# Nanobody design against a toxin from Aurantimonas coralicida

The target was a toxin from the bacterium Aurantimonas coralicida. Its binding site combined an N-terminal strand with the helical surface beside it.

Target sequence: MEMADYRLSREALRDVKSIMDYTAREFGRTQADRYRAELHAAALTIVAFPRLGRPYRTSTGEFYRRHDCGRHGLFYSETDGGIVIVRILHLMMNLDDHLR

Starting nanobody (VHH): EVQLVESGGGLVQAGGSLRLSCAASGFTSPIYGEYWYRQAPGKEREWVAAIYDDGSTFYADSVKGRFTISRDNSKNTVYLQMNSLKPEDTAVYYCNVLQQISEVRFRAYWGQGTQVTVSS

The predicted pose of the binder on its target:
Amino acid sequence: MEMADYRLSREALRDVKSIMDYTAREFGRTQADRYRAELHAAALTIVAFPRLGRPYRTSTGEFYRRHDCGRHGLFYSETDGGIVIVRILHLMMNLDDHLR
Amino acid sequence: EVQLVESGGGLVQAGGSLRLSCAASGFTSPIYGEYWYRQAPGKEREWVAAIYDDGSTFYADSVKGRFTISRDNSKNTVYLQMNSLKPEDTAVYYCNVLQQISEVRFRAYWGQGTQVTVSS
């Protein structure tokens, strides 16, 4: 039996809330709840396999890993005993404007 | 001591059924959600189903209508009833438990997996 933690940055928490609000508004509560489940499942996958995500380096030199779920990328860094999800961004966004 | 014990995997013919079980013990804090994942040879691990503390359930499109996740709180056990099995369902199935520690911190636990093989 394995155990690990994941944490959302303050920005990632806001990202999740925005995604849930948008999805509920555009597609209804049931679809929003389903997508929330998929996002948490993606986070669980990353925690289990922290190096699964593809390397991503911002134009300012910051290093992250990216794991995609639906229309969003989960951007994260490894920590001792887990990961930190730093942003959850729509894949059609300008990623450099939203990552640091 | 926290333990997750998976059972119910095996070999089954296409069109058949299996029920997977995940017995949880030793948790001292409430469980936020419980999940089933699977990983087929040569493929990425994928989410299959989720059940949350409020009883709500969700499924991946590939299994919706065929699989049912449920929880027996008296036994602290989560089940995955798999009906109308297809060869594409062949995979190692993992049980996962998620605890929410704070608004932003989550603790994940998972078992060792159980093999499901669906022959044509």
């Amino acid at each position: 039996m394995e155990m690990a933690d994941y944490r959302l940055s303050r920005e990632a928490l806001r990202d999740v809330k925005s995604i849930m609000d948008y999805t509920a508004r555009e597609f209804g509560r049931t679809q929003a709840d389903r997508y929330r489940a998929e996002l948490h499942a993606a986070a669980l996958t990353i925690v289990a396999f922290p190096r699964l995500g593809r390397p991503y380096r911002t134009s300012t030199g910051e290093f992250y890993r990216r794991h995609d779920c639906g229309r969003h990328g989960l951007f994260y860094s490894e920590t001792d005993g887990g990961i930190v999800i730093v942003r959850i961004l729509h894949l059609m966004m300008n990623l450099d404007d939203h990552l640091r | 001591e926290v333990q997750l014990v998976e059972s119910g995997g095996g070999l089954v013919q296409a069109g058949g059924s299996l029920r997977l079980s995940c017995a949880a013990s030793g948790f001292t804090s409430p469980i936020y959600g419980e999940y089933w994942y699977r990983q087929a040879p040569g493929k990425e691990r994928e989410w299959v189903a989720a059940i949350y503390d409020d009883g709500s359930t969700f499924y991946a499109d590939s299994v919706k209508g065929r699989f049912t996740i449920s929880r027996d709180n008296s036994k602290n056990t989560v089940y995955l009833q798999m009906n109308s099995l297809k060869p594409e369902d062949t995979a190692v199935y993992y049980c996962n438990v998620l605890q929410q520690i704070s608004e932003v911190r989550f603790r994940a636990y998972w078992g060792q997996g159980t093999q499901v093989t669906v022959s044509s």

All structures and binding verdicts here came from prediction rather than measurement. Numbering is sequential along each chain and follows no antibody scheme.

In the starting model, the binder's CDR3 paired backbone to backbone with the target strand from E2 to L8. CDR1, CDR2 and framework residues covered the target helix bearing A37, H40, A41 and L44. Each variant was built on and compared with the template, meaning the best design so far.

## 1. R107->H

The CDR3 mutation R107->H was disfavored by the calculation. Histidine still lay against target M3 and D5, but the arginine's salt bridge to D5 was gone, as was the packing of binder W110 against target E2. A mostly neutral ring was probably a poorer partner for the aspartate.

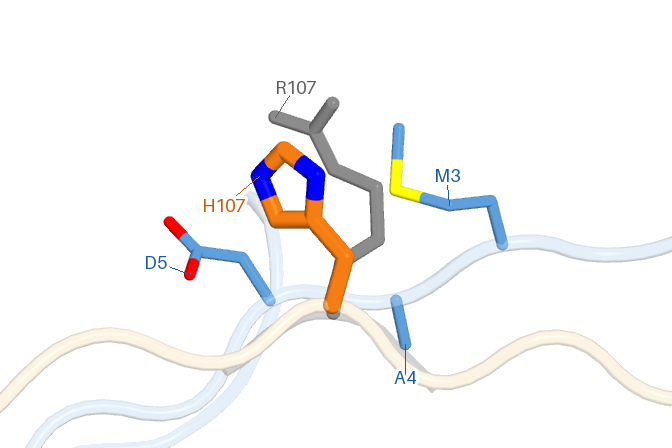
R107->H beside target M3 and D5, with the old side chain gray, the new one orange and target residues blue. These views use one predicted model apiece and draw its polar contacts as dashes; the text goes by what most predictions agree on, which may be fewer bonds.

## 2. F58->S

With F58->S in CDR2, predicted binding was reduced. The phenylalanine had covered target D33, R34 and A37, whereas serine only grazed them. It was presumably too small to shield that stretch of helix.

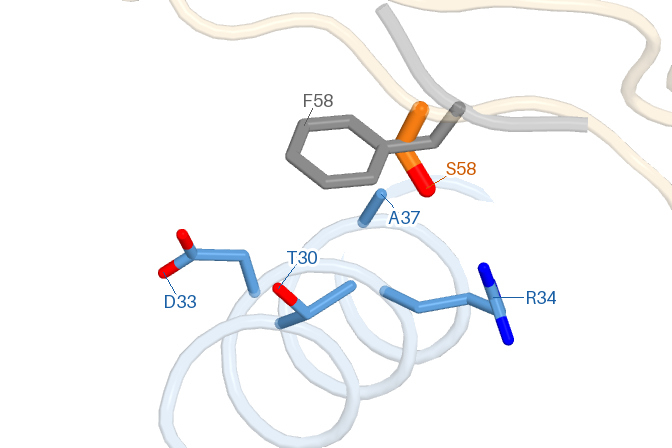
F58->S with target D33, R34 and A37.

## 3. F106->V and Y109->S

The CDR3 pair F106->V and Y109->S was predicted to be strongly deleterious. In the template, F106 had rested against target Y6 and H40, and Y109 against target M1 and M3. The variant could not be placed reliably. Losing two rings may have undermined the strand pairing, but neither mutation could be blamed alone.

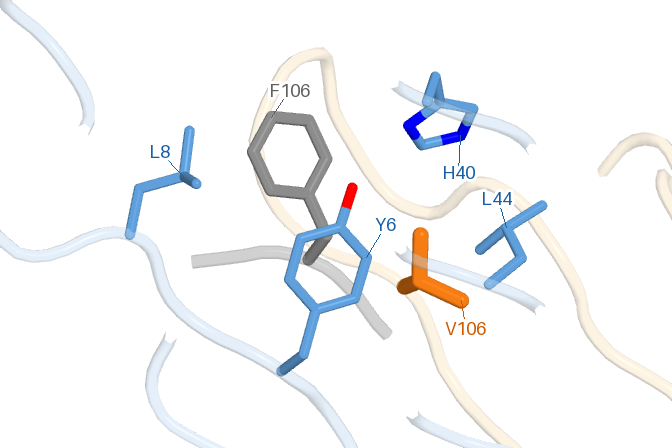
F106->V with target Y6, L8, H40 and L44.

## 4. V104->I and F106->S

Combining V104->I and F106->S in CDR3 greatly reduced predicted binding. V104 and F106 had made backbone hydrogen bonds to target L8 and Y6, respectively, and no dependable pose remained. Trading a ring for a small polar group was the more drastic change, though its effect was not isolated.

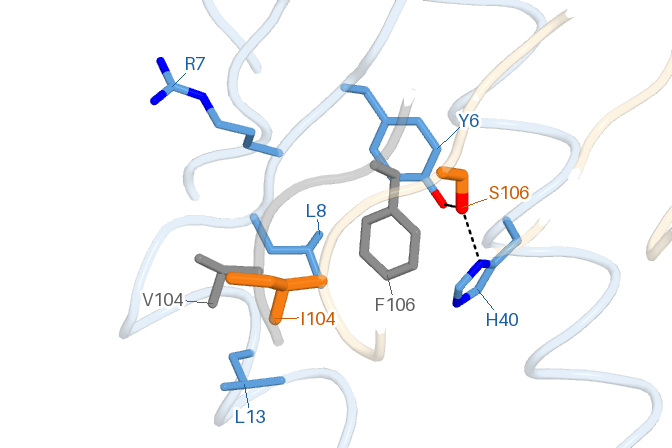
V104->I and F106->S with target Y6, L8, L13 and H40.

## 5. F106->N and R107->I

F106->N with R107->I was heavily disfavored by the calculation. These mutations removed both the ring beside target Y6 and H40 and the charge that paired with target D5. Either loss could have contributed, and the pose was too uncertain to reveal new contacts.

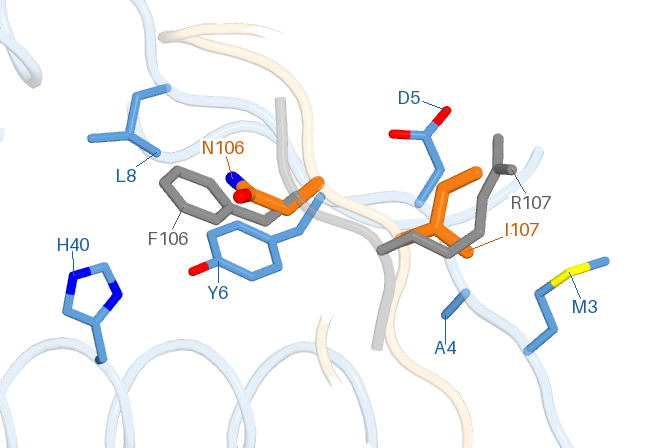
F106->N and R107->I with target M3, D5, Y6 and H40.

## 6. Y32->E and E103->V

Y32->E in CDR1 and E103->V in CDR3 were together predicted to be deleterious. Y32 had hydrogen-bonded to target R36 and leaned on target H40, while glutamate only brushed H40. Valine gave up the salt bridge from E103 to target K17 and most contact with target L13. Binder F106 also lost its packing against H40. The cost could not be divided between the mutations.

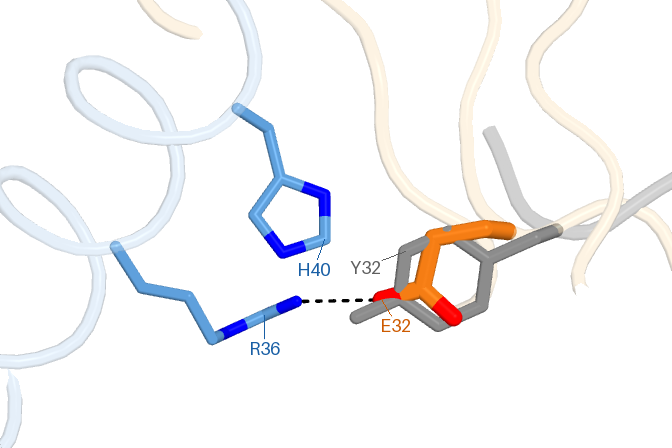
Y32->E with target R36 and H40.

## 7. F58->Y

F58->Y left predicted binding essentially unchanged and was not kept. Tyrosine still covered target R34 and A37, though no longer D33. Set beside the serine result, this suggested that the ring mattered and a hydroxyl added little.

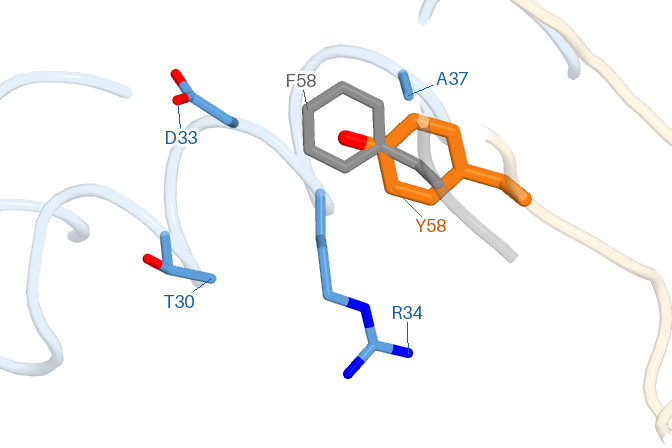
F58->Y with target D33, R34 and A37.

## 8. V104->I and R107->D

The calculation disfavored V104->I combined with R107->D. The binder adopted a different pose, with I104 against target E62 and Y64 instead of L8 and L13, and D107 near the like charge of target D80. Repulsion between the new aspartate and target D5 may have destabilized the original arrangement, although R107->D was not tested alone.

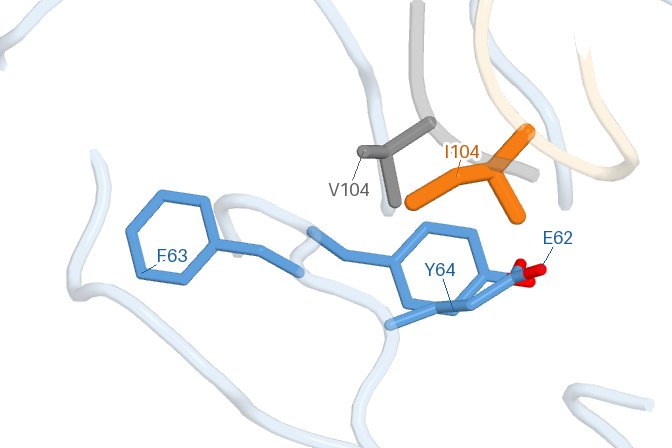
V104->I with target E62, F63 and Y64, the old binder overlaid on the new pose.

## 9. R105->H

R105->H in CDR3 improved predicted binding, and this variant became the template. Arginine had formed a salt bridge with target D5. Histidine instead hydrogen-bonded to and packed against both target D5 and R7. A compact, largely neutral ring plausibly suited these oppositely charged neighbors better than another positive side chain.

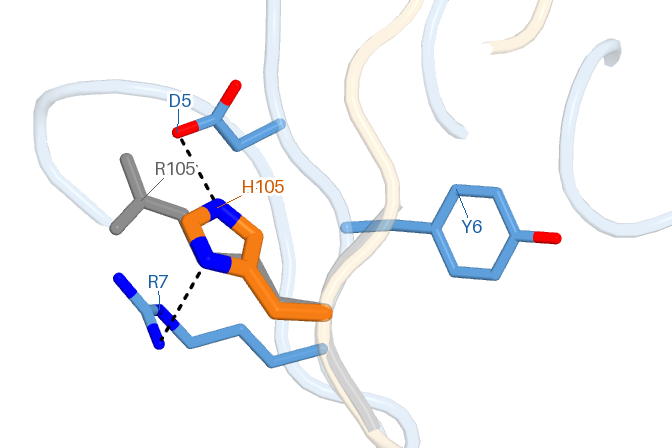
R105->H with target D5, Y6 and R7.

## 10. E34->T and F106->Y

E34->T in CDR1 with F106->Y in CDR3 was favored by the calculation, and both entered the template. Binder position 34 had no stable target contact before or after, and Y106 kept the backbone bond to target Y6 and the packing against Y6 and H40. Nearby, binder Y35 gained contact with target A41, while binder Y32 lost a hydrogen bond to target H40. These shifts did not clearly explain the gain or assign it to either mutation.

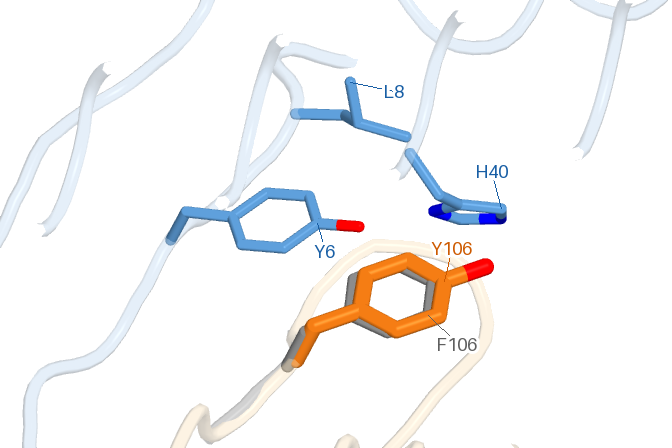
F106->Y with target Y6, L8 and H40.

## 11. Y52->F

The CDR2 mutation Y52->F was predicted to be beneficial and was carried forward. Both rings sat against target A37, and binder Y35 gained a hydrogen bond to that residue's backbone. A fully nonpolar ring may have better suited the surface around the alanine.

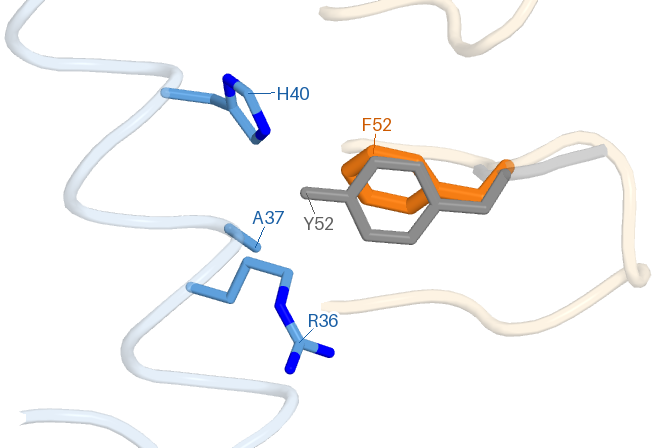
Y52->F with target R36, A37 and H40.

## 12. Y106->I

After Y106->I, predicted binding was sharply reduced. Isoleucine retained the backbone bond to target Y6 and still touched Y6 and H40. However, binder L98 shifted from those two residues to target L44, and binder Y35 lost contact with H40. A flat ring seemed to organize this cluster in a way that a branched chain could not.

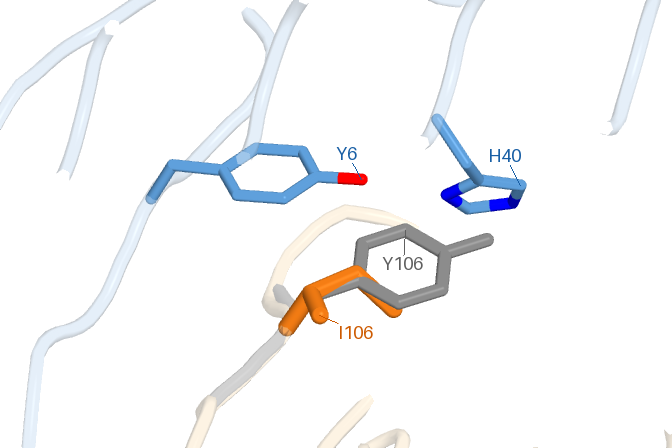
Y106->I with target Y6 and H40.

## 13. Y35->F and F52->V

Pairing Y35->F in CDR1 with F52->V in CDR2 reduced predicted binding. F35 preserved the packing against target H40, A41 and L44 but lacked the hydroxyl that had bonded to the backbone of target A37. V52 no longer reached A37 consistently. That alanine thus lost two interactions, which this variant alone could not separate.

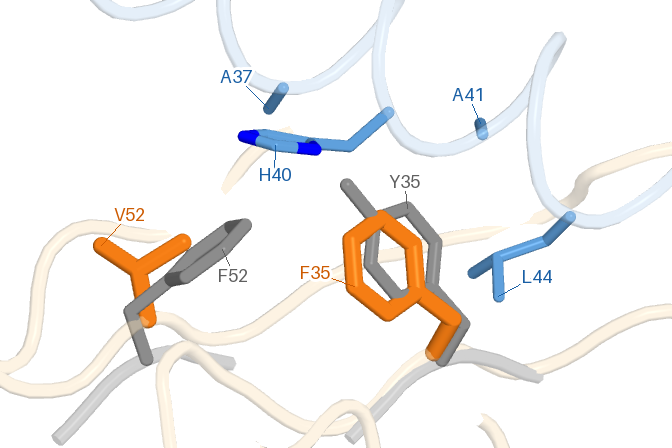
Y35->F and F52->V with target A37, H40, A41 and L44.

## 14. Y35->I

Y35->I was strongly disfavored by the calculation. Tyrosine had engaged target A37, H40, A41 and L44, whereas isoleucine reached only L44. Hydrophobicity was apparently insufficient without a ring to span successive helical turns.

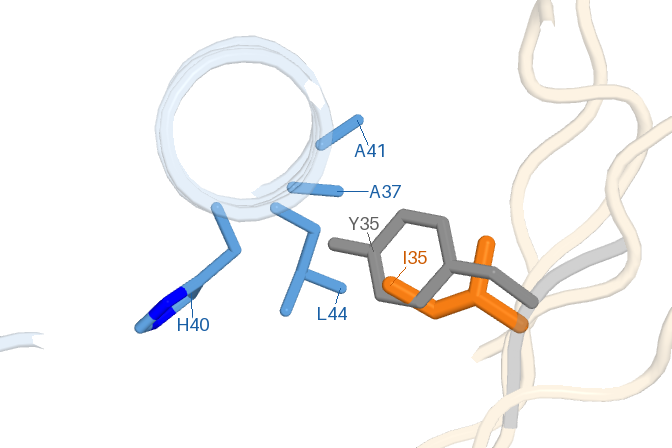
Y35->I with target A37, H40, A41 and L44.

## 15. E103->H

E103->H in CDR3 was predicted to be neutral, so the template stood. The salt bridge to target K17 disappeared, and contact with target L13 became marginal. That ion pair probably contributed little, as is common for solvent-exposed salt bridges.

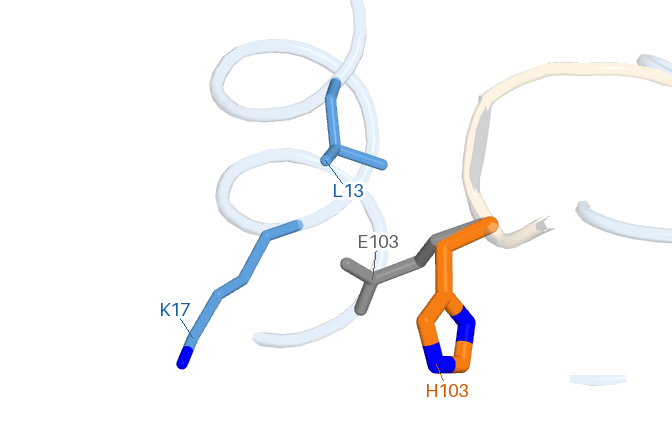
E103->H with target L13 and K17.

## 16. Y35->F

With Y35->F alone, predicted binding was about the same, and tyrosine was retained. The ring still covered target H40, A41 and L44, and binder F52 gained contact with H40. The lost hydrogen bond to target A37 therefore appeared dispensable, pointing to F52->V as the likelier liability in variant 13.

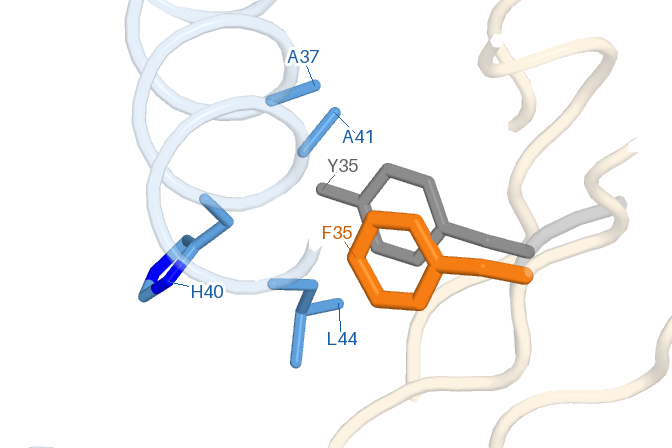
Y35->F with target A37, H40, A41 and L44.

## 17. A108->E

The CDR3 mutation A108->E was predicted to be severely deleterious. Alanine had paired through its backbone with target A4, and the mutant yielded no trustworthy pose. A larger, charged side chain probably could not fit by the nonpolar target residues A4, L44, V47 and A48.

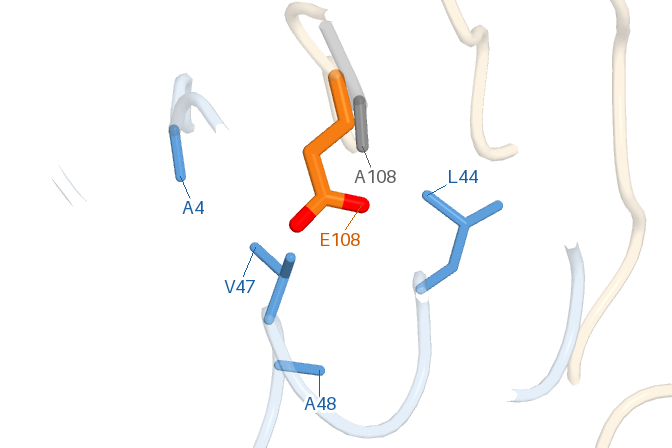
A108->E with target A4, L44, V47 and A48.

## 18. Y35->S

Y35->S greatly reduced predicted binding. Serine kept none of the tyrosine's contacts with the helix, and binder W110 also lost its packing against target M3, A4 and V47. As with isoleucine, the missing ring was the likely cause.

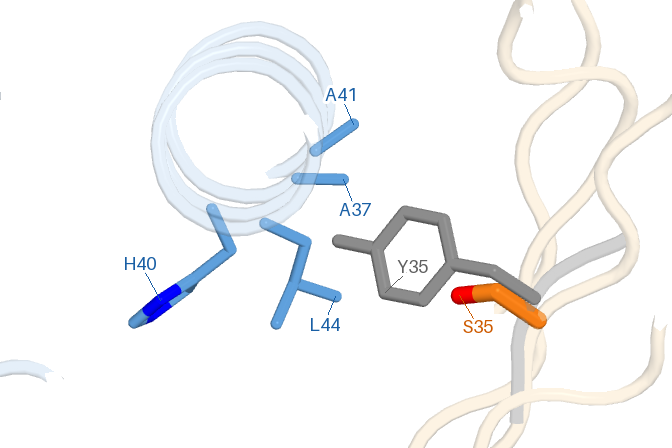
Y35->S with target A37, H40, A41 and L44.

## Final design

The best design was variant 11, carrying E34->T, Y52->F, R105->H and F106->Y. Its predicted binding was greatly improved over the start, and its interface was modelled with confidence.

Final sequence: EVQLVESGGGLVQAGGSLRLSCAASGFTSPIYGTYWYRQAPGKEREWVAAIFDDGSTFYADSVKGRFTISRDNSKNTVYLQMNSLKPEDTAVYYCNVLQQISEVHYRAYWGQGTQVTVSS

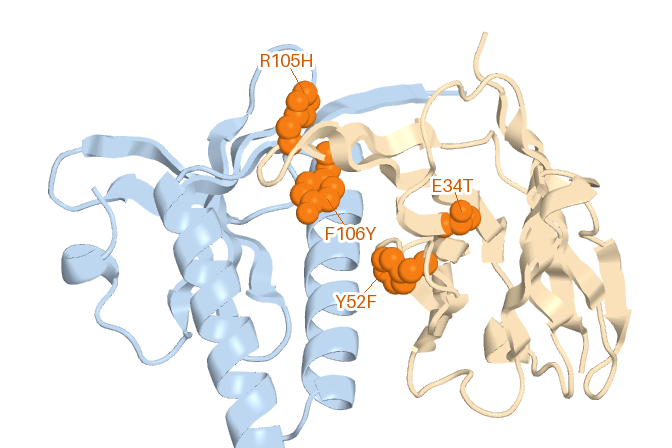
The final complex, with the target pale blue, the binder pale orange and side chains that differ from the start as orange spheres.

## What this target wants from a binder

The predictions favored a strand pairing in which binder positions 104, 106, 108 and 110 bonded to the backbone of target L8, Y6, A4 and E2. Along that binder strand they preferred histidine at 105 for target D5 and R7, an aromatic ring at 106 for target Y6 and H40, arginine at 107 for target D5, and alanine over glutamate at 108.

Against the helix, they favored aromatic binder residues: tyrosine or phenylalanine at 35 and 58, and phenylalanine at 52. Framework residues Y37, W47 and D61 also contacted this helix but were never varied.

The hydroxyl at binder position 35 and the salt bridge from 103 appeared optional. On these predictions, the changes to avoid were small or branched replacements for the interface rings, loss of the positive charge at 107, and a bulky acidic residue at 108.